# Substitutions in a minibinder against a bacterial DinB-like domain-containing protein

Target sequence: MDARIQLLLQVFDQAYTAPSWHGTPLRGAIRGVSARQALWRPGKNRHSIWDLVLHTAYWKCIVRRRLLRDPGISFPRAGANWPQLPMVKNEAAWRRDRALLENEHRLLRGAIARLDPRELRRRAWRSRWPVDTQVYGIASHDLYHAGQIQLLKRLMRR

Starting binder sequence: SKEEEIAAITAKISRLLKNSGLDRAEKRSIKREARAAAGAGDLSALRKLLNIAEENSDEPDSD

The predicted pose of the binder on its target:
């Protein structure tokens, strides 16, 4: 496997689940969060942890669509960017949406592993950014929101 | 109001298209459809176009 693809996979995994020196990855941040906690909002127009889980899953799907050049790939929840939460907001629904995030991460990982290294610096389909920027960008996106989730968890505790 | 929502969605579509990886022809097509939907008061069509603009934007967290 090309060393550039290997490095991108390492960055991608360390942002989500793999051990890293830079702090709690996204899956670690949502570990142990209940549906009730995931619904908590710090203010009227602020996002909850559940919003962030669907948002991050959505963008993994969009990046995968771009890498595969497949307009048939679509996210299975309504609403672009900030998908709608389910009508019934219970623990079972929360588990399904966490599993959706896990599945989108796994599918995107497969797409990254199959990238042609010659394409890494070329502009990604339907993006202004190069292919490799889409990949390390979506990993940075996981850490960006993992930090927000860790802060939300502290704000909801007294 | 409906008129305010039409204006807000139309303006957002325009902003997202400026920061989009869509090609020029695709951007023009979406703009034409948005003007037609806005003129017809068709919020359902405008929301579908908004989703297309959002998913093709390079602005996941621009807020």
């Amino acid at each position: 496997m090309d060393a550039r693809i290997q490095l991108l996979l390492q960055v991608f995994d360390q942002a989500y689940t793999a051990p890293s020196w830079h702090g709690t990855p996204l899956r670690g941040a949502i570990r142990g969060v209940s549906a009730r906690q995931a619904l908590w909002r710090p203010g009227k127009n602020r996002h909850s942890i559940w919003d962030l889980v669907l948002h991050t899953a959505y963008w993994k799907c969009i990046v995968r669509r771009r890498l595969l050049r497949d307009p048939g790939i679509s996210f299975p929840r309504a609403g672009a960017n900030w998908p709608q939460l389910p009508m019934v907001k219970n623990e079972a629904a929360w588990r399904r949406d966490r599993a959706l995030l896990e599945n989108e991460h796994r599918l995107l990982r497969g797409a990254i592993a199959r990238l042609d290294p010659r394409e890494l610096r070329r502009r990604a389909w339907r993006s202004r950014w190069p292919v490799d920027t889409q990949v390390y960008g979506i990993a940075s996106h996981d850490l960006y929101h993992a930090g927000q989730i860790q802060l939300l968890k502290r704000l909801m505790r007294r | 109001s409906k008129e305010e929502e039409i204006a807000a969605i139309t303006a957002k579509i325009s902003r997202l298209l400026k920061n989009s990886g869509l090609d020029r022809a695709e951007k023009r097509s979406i703009k034409r459809e948005a003007r037609a939907a806005a003129g017809a008061g068709d919020l359902s069509a405008l929301r579908k176009l908004l989703n297309i603009a959002e998913e093709n934007s390079d602005e996941p967290d621009s807020d």

All structures and effects described here come from comparing computed models, not from measurement.

## Helix 2, helix 3 and the loops

Design 1 combines E26D and D61G. Binder E26, in helix 2, forms a salt bridge with target R126, while D61, in the C-terminal loop, hydrogen-bonds to target H55, H141 and H145 and packs against Y144. Predicted binding deteriorates relative to the starting design, which remains the running best. No reliable pose emerges. Aspartate may fall short of the arginine and glycine offers the histidines no side chain, but the effects cannot be separated.

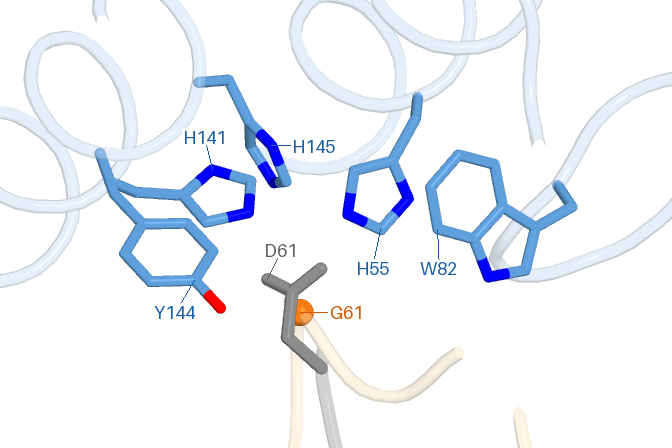
D61G near target H55, H141, Y144 and H145, with the old side chain in gray, the new in orange and target residues in blue. Here and below, any dashes link polar atoms that lie close in one sampled model; the text counts only contacts that most of the models share.

Design 2 carries E54Y in helix 3 and E59L in the C-terminal loop. Both glutamates graze target N81, and E54 also brushes target W59 and A80. The predicted affinity improves, making this the running best. Binder Y54 packs against target W59, A80 and N81, and binder L59 against target W59 and H141. Aromatic and aliphatic side chains probably cover this patch better than carboxylates, though neither substitution is tested alone.

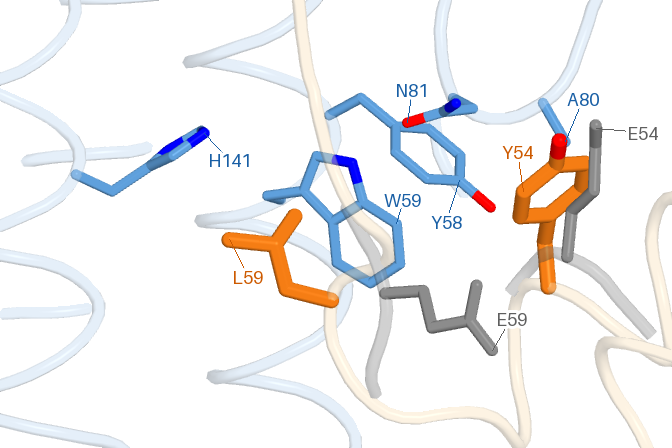
E54Y and E59L beside target W59, A80, N81 and H141.

Design 3 pairs L22H with D58E, both in loops. Binder L22 rests on target R126. Binder D58 forms a salt bridge with target R66, hydrogen-bonds to S127, Q134 and the R128 backbone, and packs against S127 and W129. The binder is now predicted to bind much less readily. Its placement is uncertain; the longer acid may misfit this network, or histidine may pack poorly.

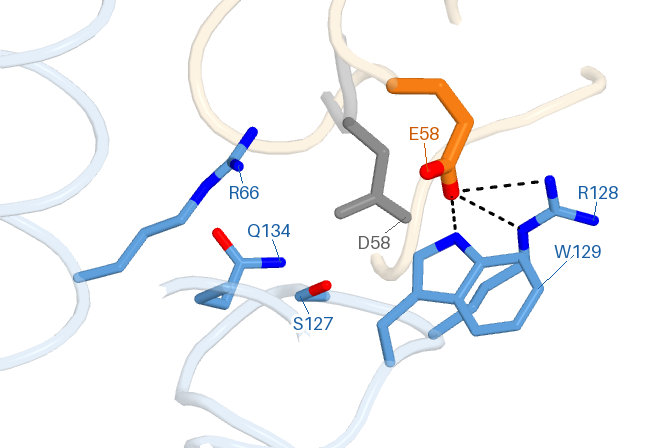
D58E among target R66, S127, R128, W129 and Q134.

## Helix 3 and the C-terminal loop

Design 4 introduces N51D and Y54E in helix 3. Binder N51 packs on target A80 and hydrogen-bonds to its backbone, while Y54 covers target W59, A80 and N81. Modelled binding is impaired. Binder D51 keeps only the packing, and E54 touches target A80 and N81 but not W59. Losing the aromatic contact is a plausible cause.

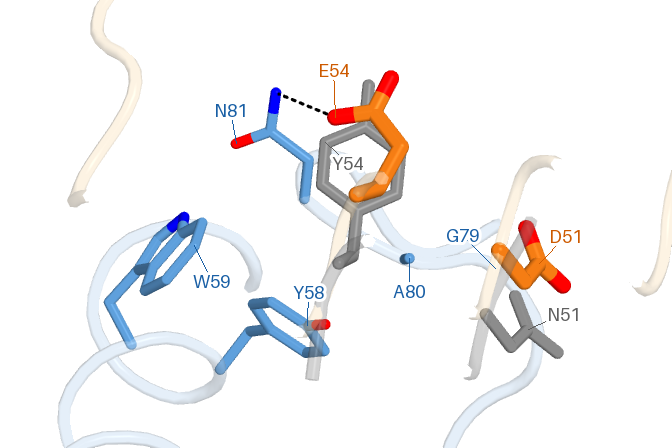
Y54E and N51D near target W59, A80 and N81.

Design 5 makes the single substitution E55K. Binder E55, in helix 3, packs on target I62, forms a salt bridge with R65, and hydrogen-bonds through its backbone to R65 and R66. The variant shows much poorer predicted binding. The model finds no dependable pose, probably because a positive charge now faces the arginines.

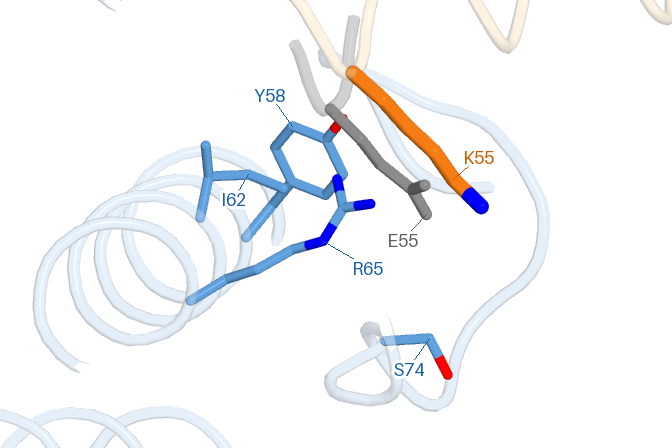
E55K beside target Y58, I62 and R65.

Design 6 joins N51D, at the contact with target A80, to D63F. The binder's terminal D63 only skims target R46, H47 and W82. Computed binding underperforms the running best. Binder F63 packs on target Q148, while D51 lacks the hydrogen bond to A80. The added packing may be worth little at a flexible chain end.

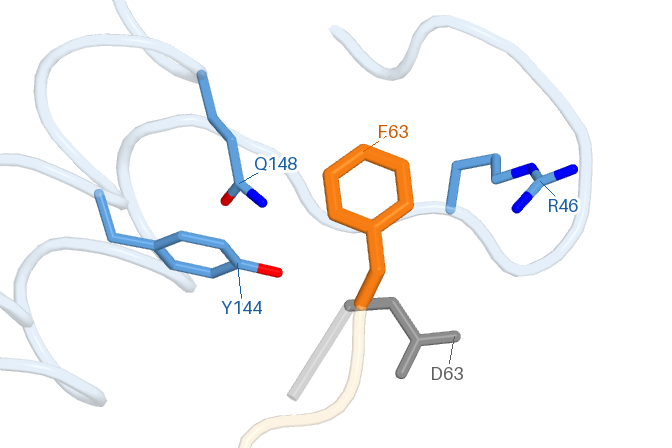
D63F near target R46, Y144 and Q148.

Design 7 combines N51D with L59E, replacing the leucine that lies against target W59 and H141. Predicted binding deteriorates. Binder D51 retains both the packing and the hydrogen bond at target A80, but E59 finds no stable partner, suggesting that the lost hydrophobic contact is responsible.

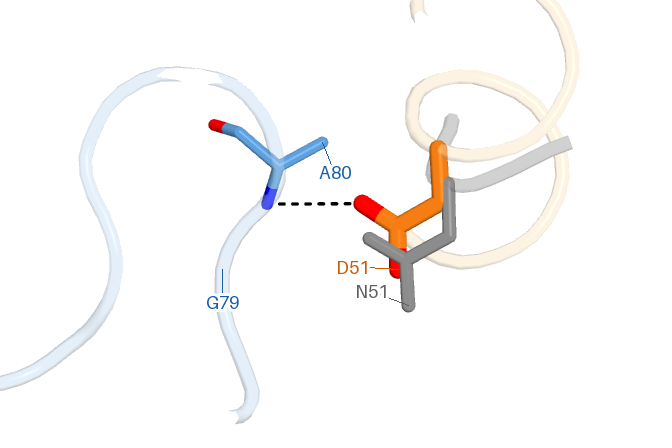
N51D beside target G79 and A80.

## Contacts with target A80 and the R126–W129 loop

Design 8 pairs N51D with L22I, changing the binder residues that touch target A80 and R126, respectively. The predicted affinity improves, and both substitutions enter the running best. Binder I22 and D51 make the same contacts as their predecessors, so these do not explain the gain, and neither substitution can take sole credit.

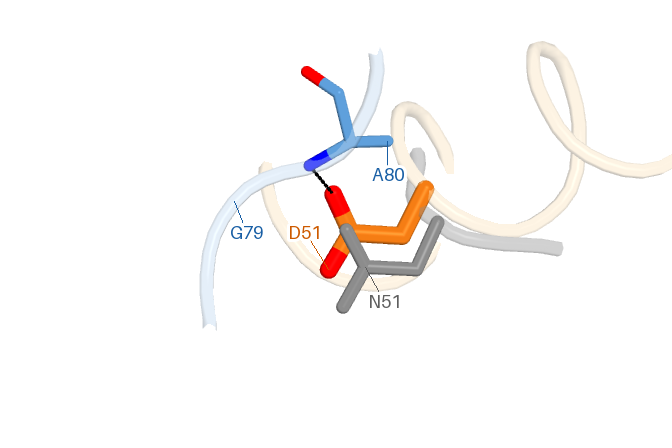
N51D next to target G79 and A80.

Design 9 tests D58F alone, at the loop aspartate linking target R66, Q134 and the S127–W129 stretch. The binder is expected to bind far less readily. No trustworthy pose results. Phenylalanine's side chain supplies neither charge nor hydrogen bonds, and is probably too bulky here.

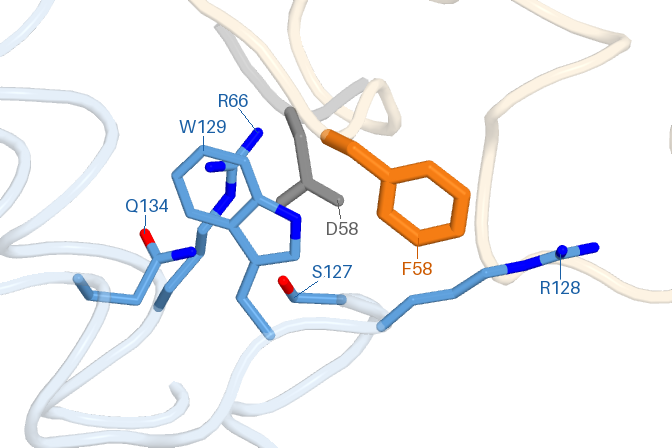
D58F among target R66, S127, R128, W129 and Q134.

Design 10 carries I22E and D58W, replacing the isoleucine on target R126 and the aspartate paired with target R66. Modelled binding is severely impaired. The binder cannot be placed with confidence. A large ring at position 58 could suffice to explain this, leaving the effect of I22E unknown.

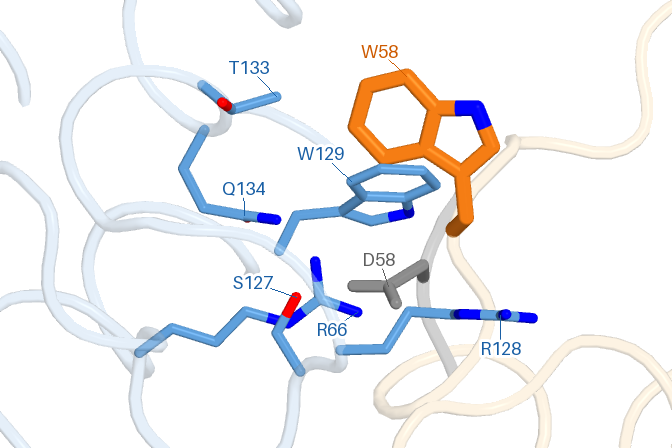
D58W near target R66, S127, R128, W129 and Q134.

Design 11 introduces E26V and D63S. Binder E26 forms the salt bridge from helix 2 to target R126, whereas terminal D63 has no lasting contact. The variant shows much poorer predicted binding. Binder V26 makes no persistent contact, S63 hydrogen-bonds through its backbone to target H47, and D58 loses its salt bridge with target R66. Removing the acid at 26 may loosen the hold on the target loop.

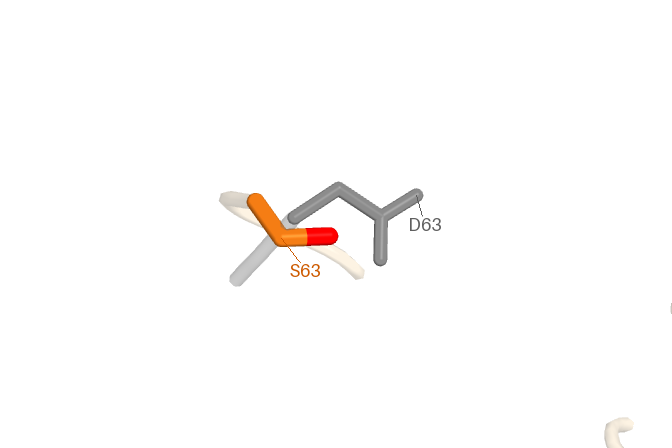
D63S, with no target residue near enough to be drawn.

## Contacts with target R66 and R128

Design 12 makes S57V in the C-terminal loop, where the serine's backbone hydrogen-bonds to target R66. Computed binding falls far short of the running best. Binder V57 keeps that bond and packs on target W59, but Y54 loses its packing on W59 and its hydrogen bond to target N81. The backbone bond between binder G21 and target R126 also disappears. The branched side chain may crowd the site and shift the binder.

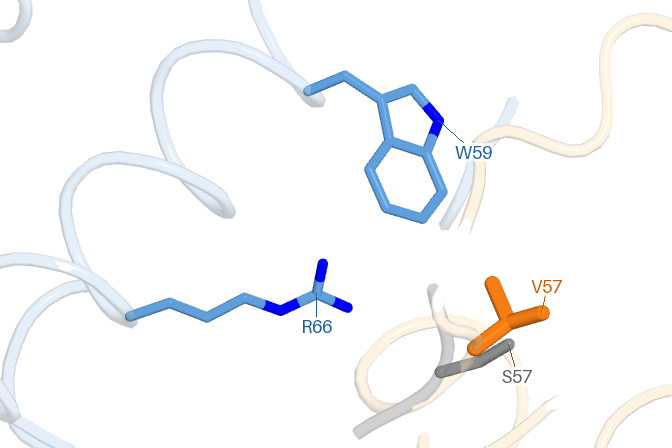
S57V beside target W59 and R66.

Design 13 tests N19S in helix 1, where the asparagine hydrogen-bonds to target R128. Predicted binding deteriorates. Binder S19 bonds to R128 through its backbone instead, and Y54 loses its hydrogen bond to target N81. Serine may be too short to stand in for the amide.

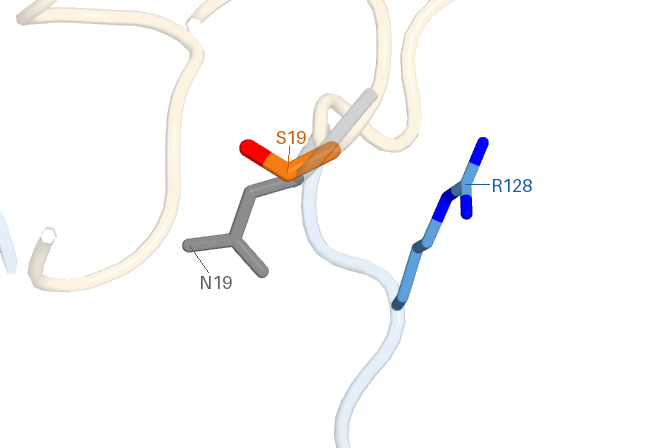
N19S beside target R128.

Design 14 combines Y54H and D58N, altering the tyrosine on target W59, A80 and N81 and the aspartate paired with target R66. The predicted affinity declines sharply. Binder H54 no longer reaches target W59, and L59 also loses its packing. Binder N58 keeps a bond to the target R128 backbone but lacks the salt bridge and the bonds to S127 and Q134. Lost charge and a smaller ring may both contribute.

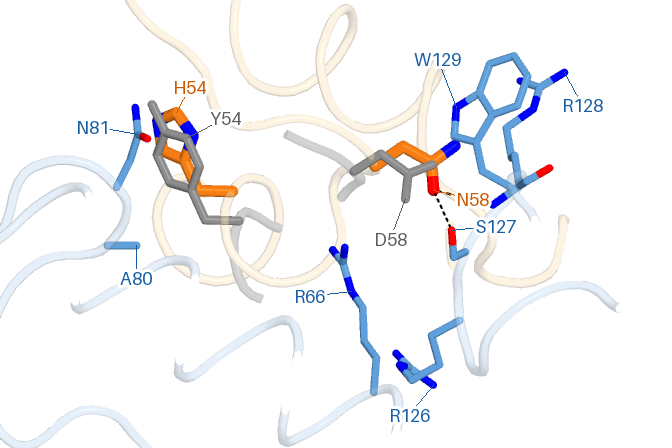
D58N and Y54H near target R66, A80, N81, S127, R128 and W129.

Design 15 carries D58E and L59R, at neighboring loop positions that contact target R66 and S127–W129, and target W59 and H141, respectively. The binder is predicted to bind much less readily. Binder E58 moves its salt bridge from target R66 to R128 and loses Q134, while R59 merely grazes target W59. Charge alone appears insufficient at 58, although the lost leucine packing confounds this reading.

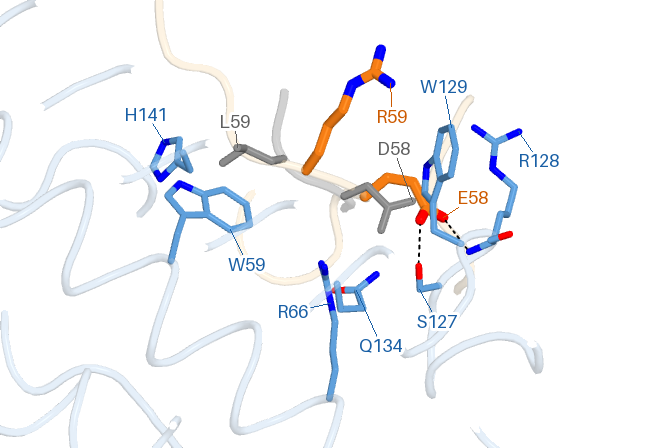
D58E and L59R among target W59, R66, R128, Q134 and H141.

## The end of helix 1 and the C-terminal loop

Design 16 introduces N19F and S20D. Binder N19 hydrogen-bonds to target R128, and S20 lightly touches target R126 and R128. Modelled binding is strongly impaired. No convincing pose is obtained. Phenylalanine cannot reproduce the amide's hydrogen bond, but S20D may also contribute.

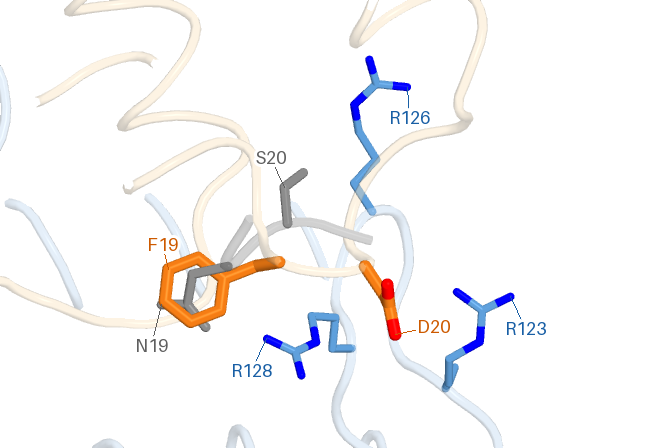
S20D and N19F, overlaid on the earlier design's pose, near target R123, R126 and R128.

Design 17 makes S62D, at a C-terminal loop residue that only brushes target Y144. The variant shows better predicted binding and becomes the running best. Binder D62 still just skims Y144, and Y54 loses its packing on target W59, so the contacts do not account for the gain. Added negative charge may suit this arginine-rich target.

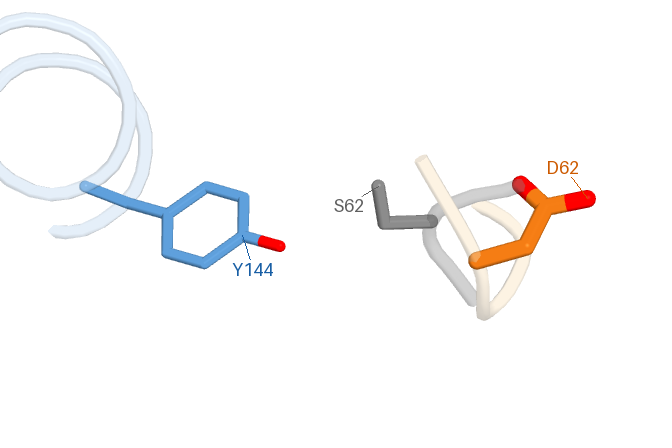
S62D beside target Y144.

Design 18 pairs N19E with D58W, replacing the amide bonded to target R128 and the aspartate that engages target R66, S127 and Q134. Computed binding greatly underperforms the running best. Binder E19 gains a salt bridge with target R128, but W58 retains only packing on target W129. The new ion pair probably cannot offset the lost polar network.

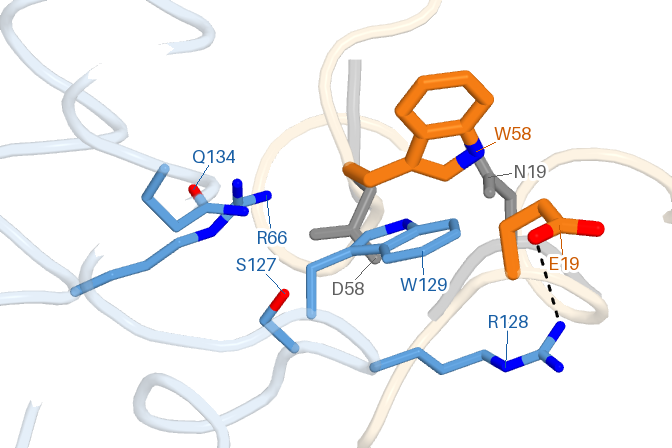
D58W and N19E near target R66, S127, R128, W129 and Q134.

## What the target favors

Design 17 is the best overall. It carries L22I, N51D, E54Y, E59L and S62D, has a confidently modelled interface, and is predicted to bind far better than the starting design.

Final binder sequence: SKEEEIAAITAKISRLLKNSGIDRAEKRSIKREARAAAGAGDLSALRKLLDIAYENSDLPDDD

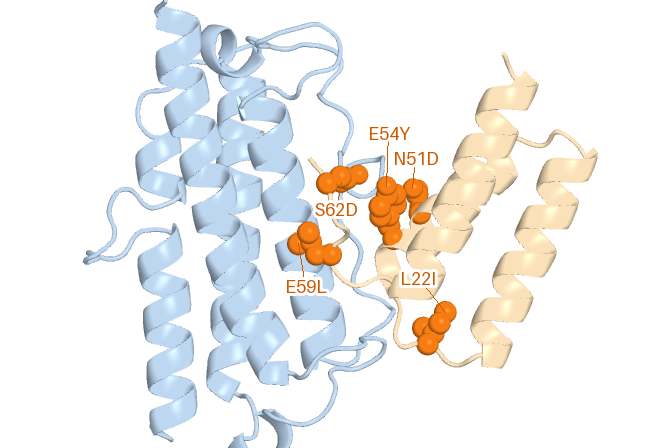
The final complex, with the target in pale blue, the binder in pale orange and side chains that differ from the start as orange spheres.

The predictions favor acids placed precisely against the target's arginines: binder E26 at R126, E55 at R65 and D58 at R66. Aspartate seems particularly suited to 58, where it also bonds to target S127, R128 and Q134; every design replacing it fares far worse, though only D58F is tested alone.

Around these charges, the models prefer tyrosine at binder position 54 against target A80 and N81, leucine at 59 against target W59 and H141, and an aliphatic residue at 22 against target R126. They also favor asparagine at 19 for target R128, a small serine at 57 and aspartate at 62. Aspartate at 51 is compatible with the target A80 contact, but its own benefit is unproven.

The predictions argue against a positive charge at binder position 55, aromatic bulk at 58, valine at 57 and charged residues at 59. A newly gained contact is a poor guide when established ones are lost with it.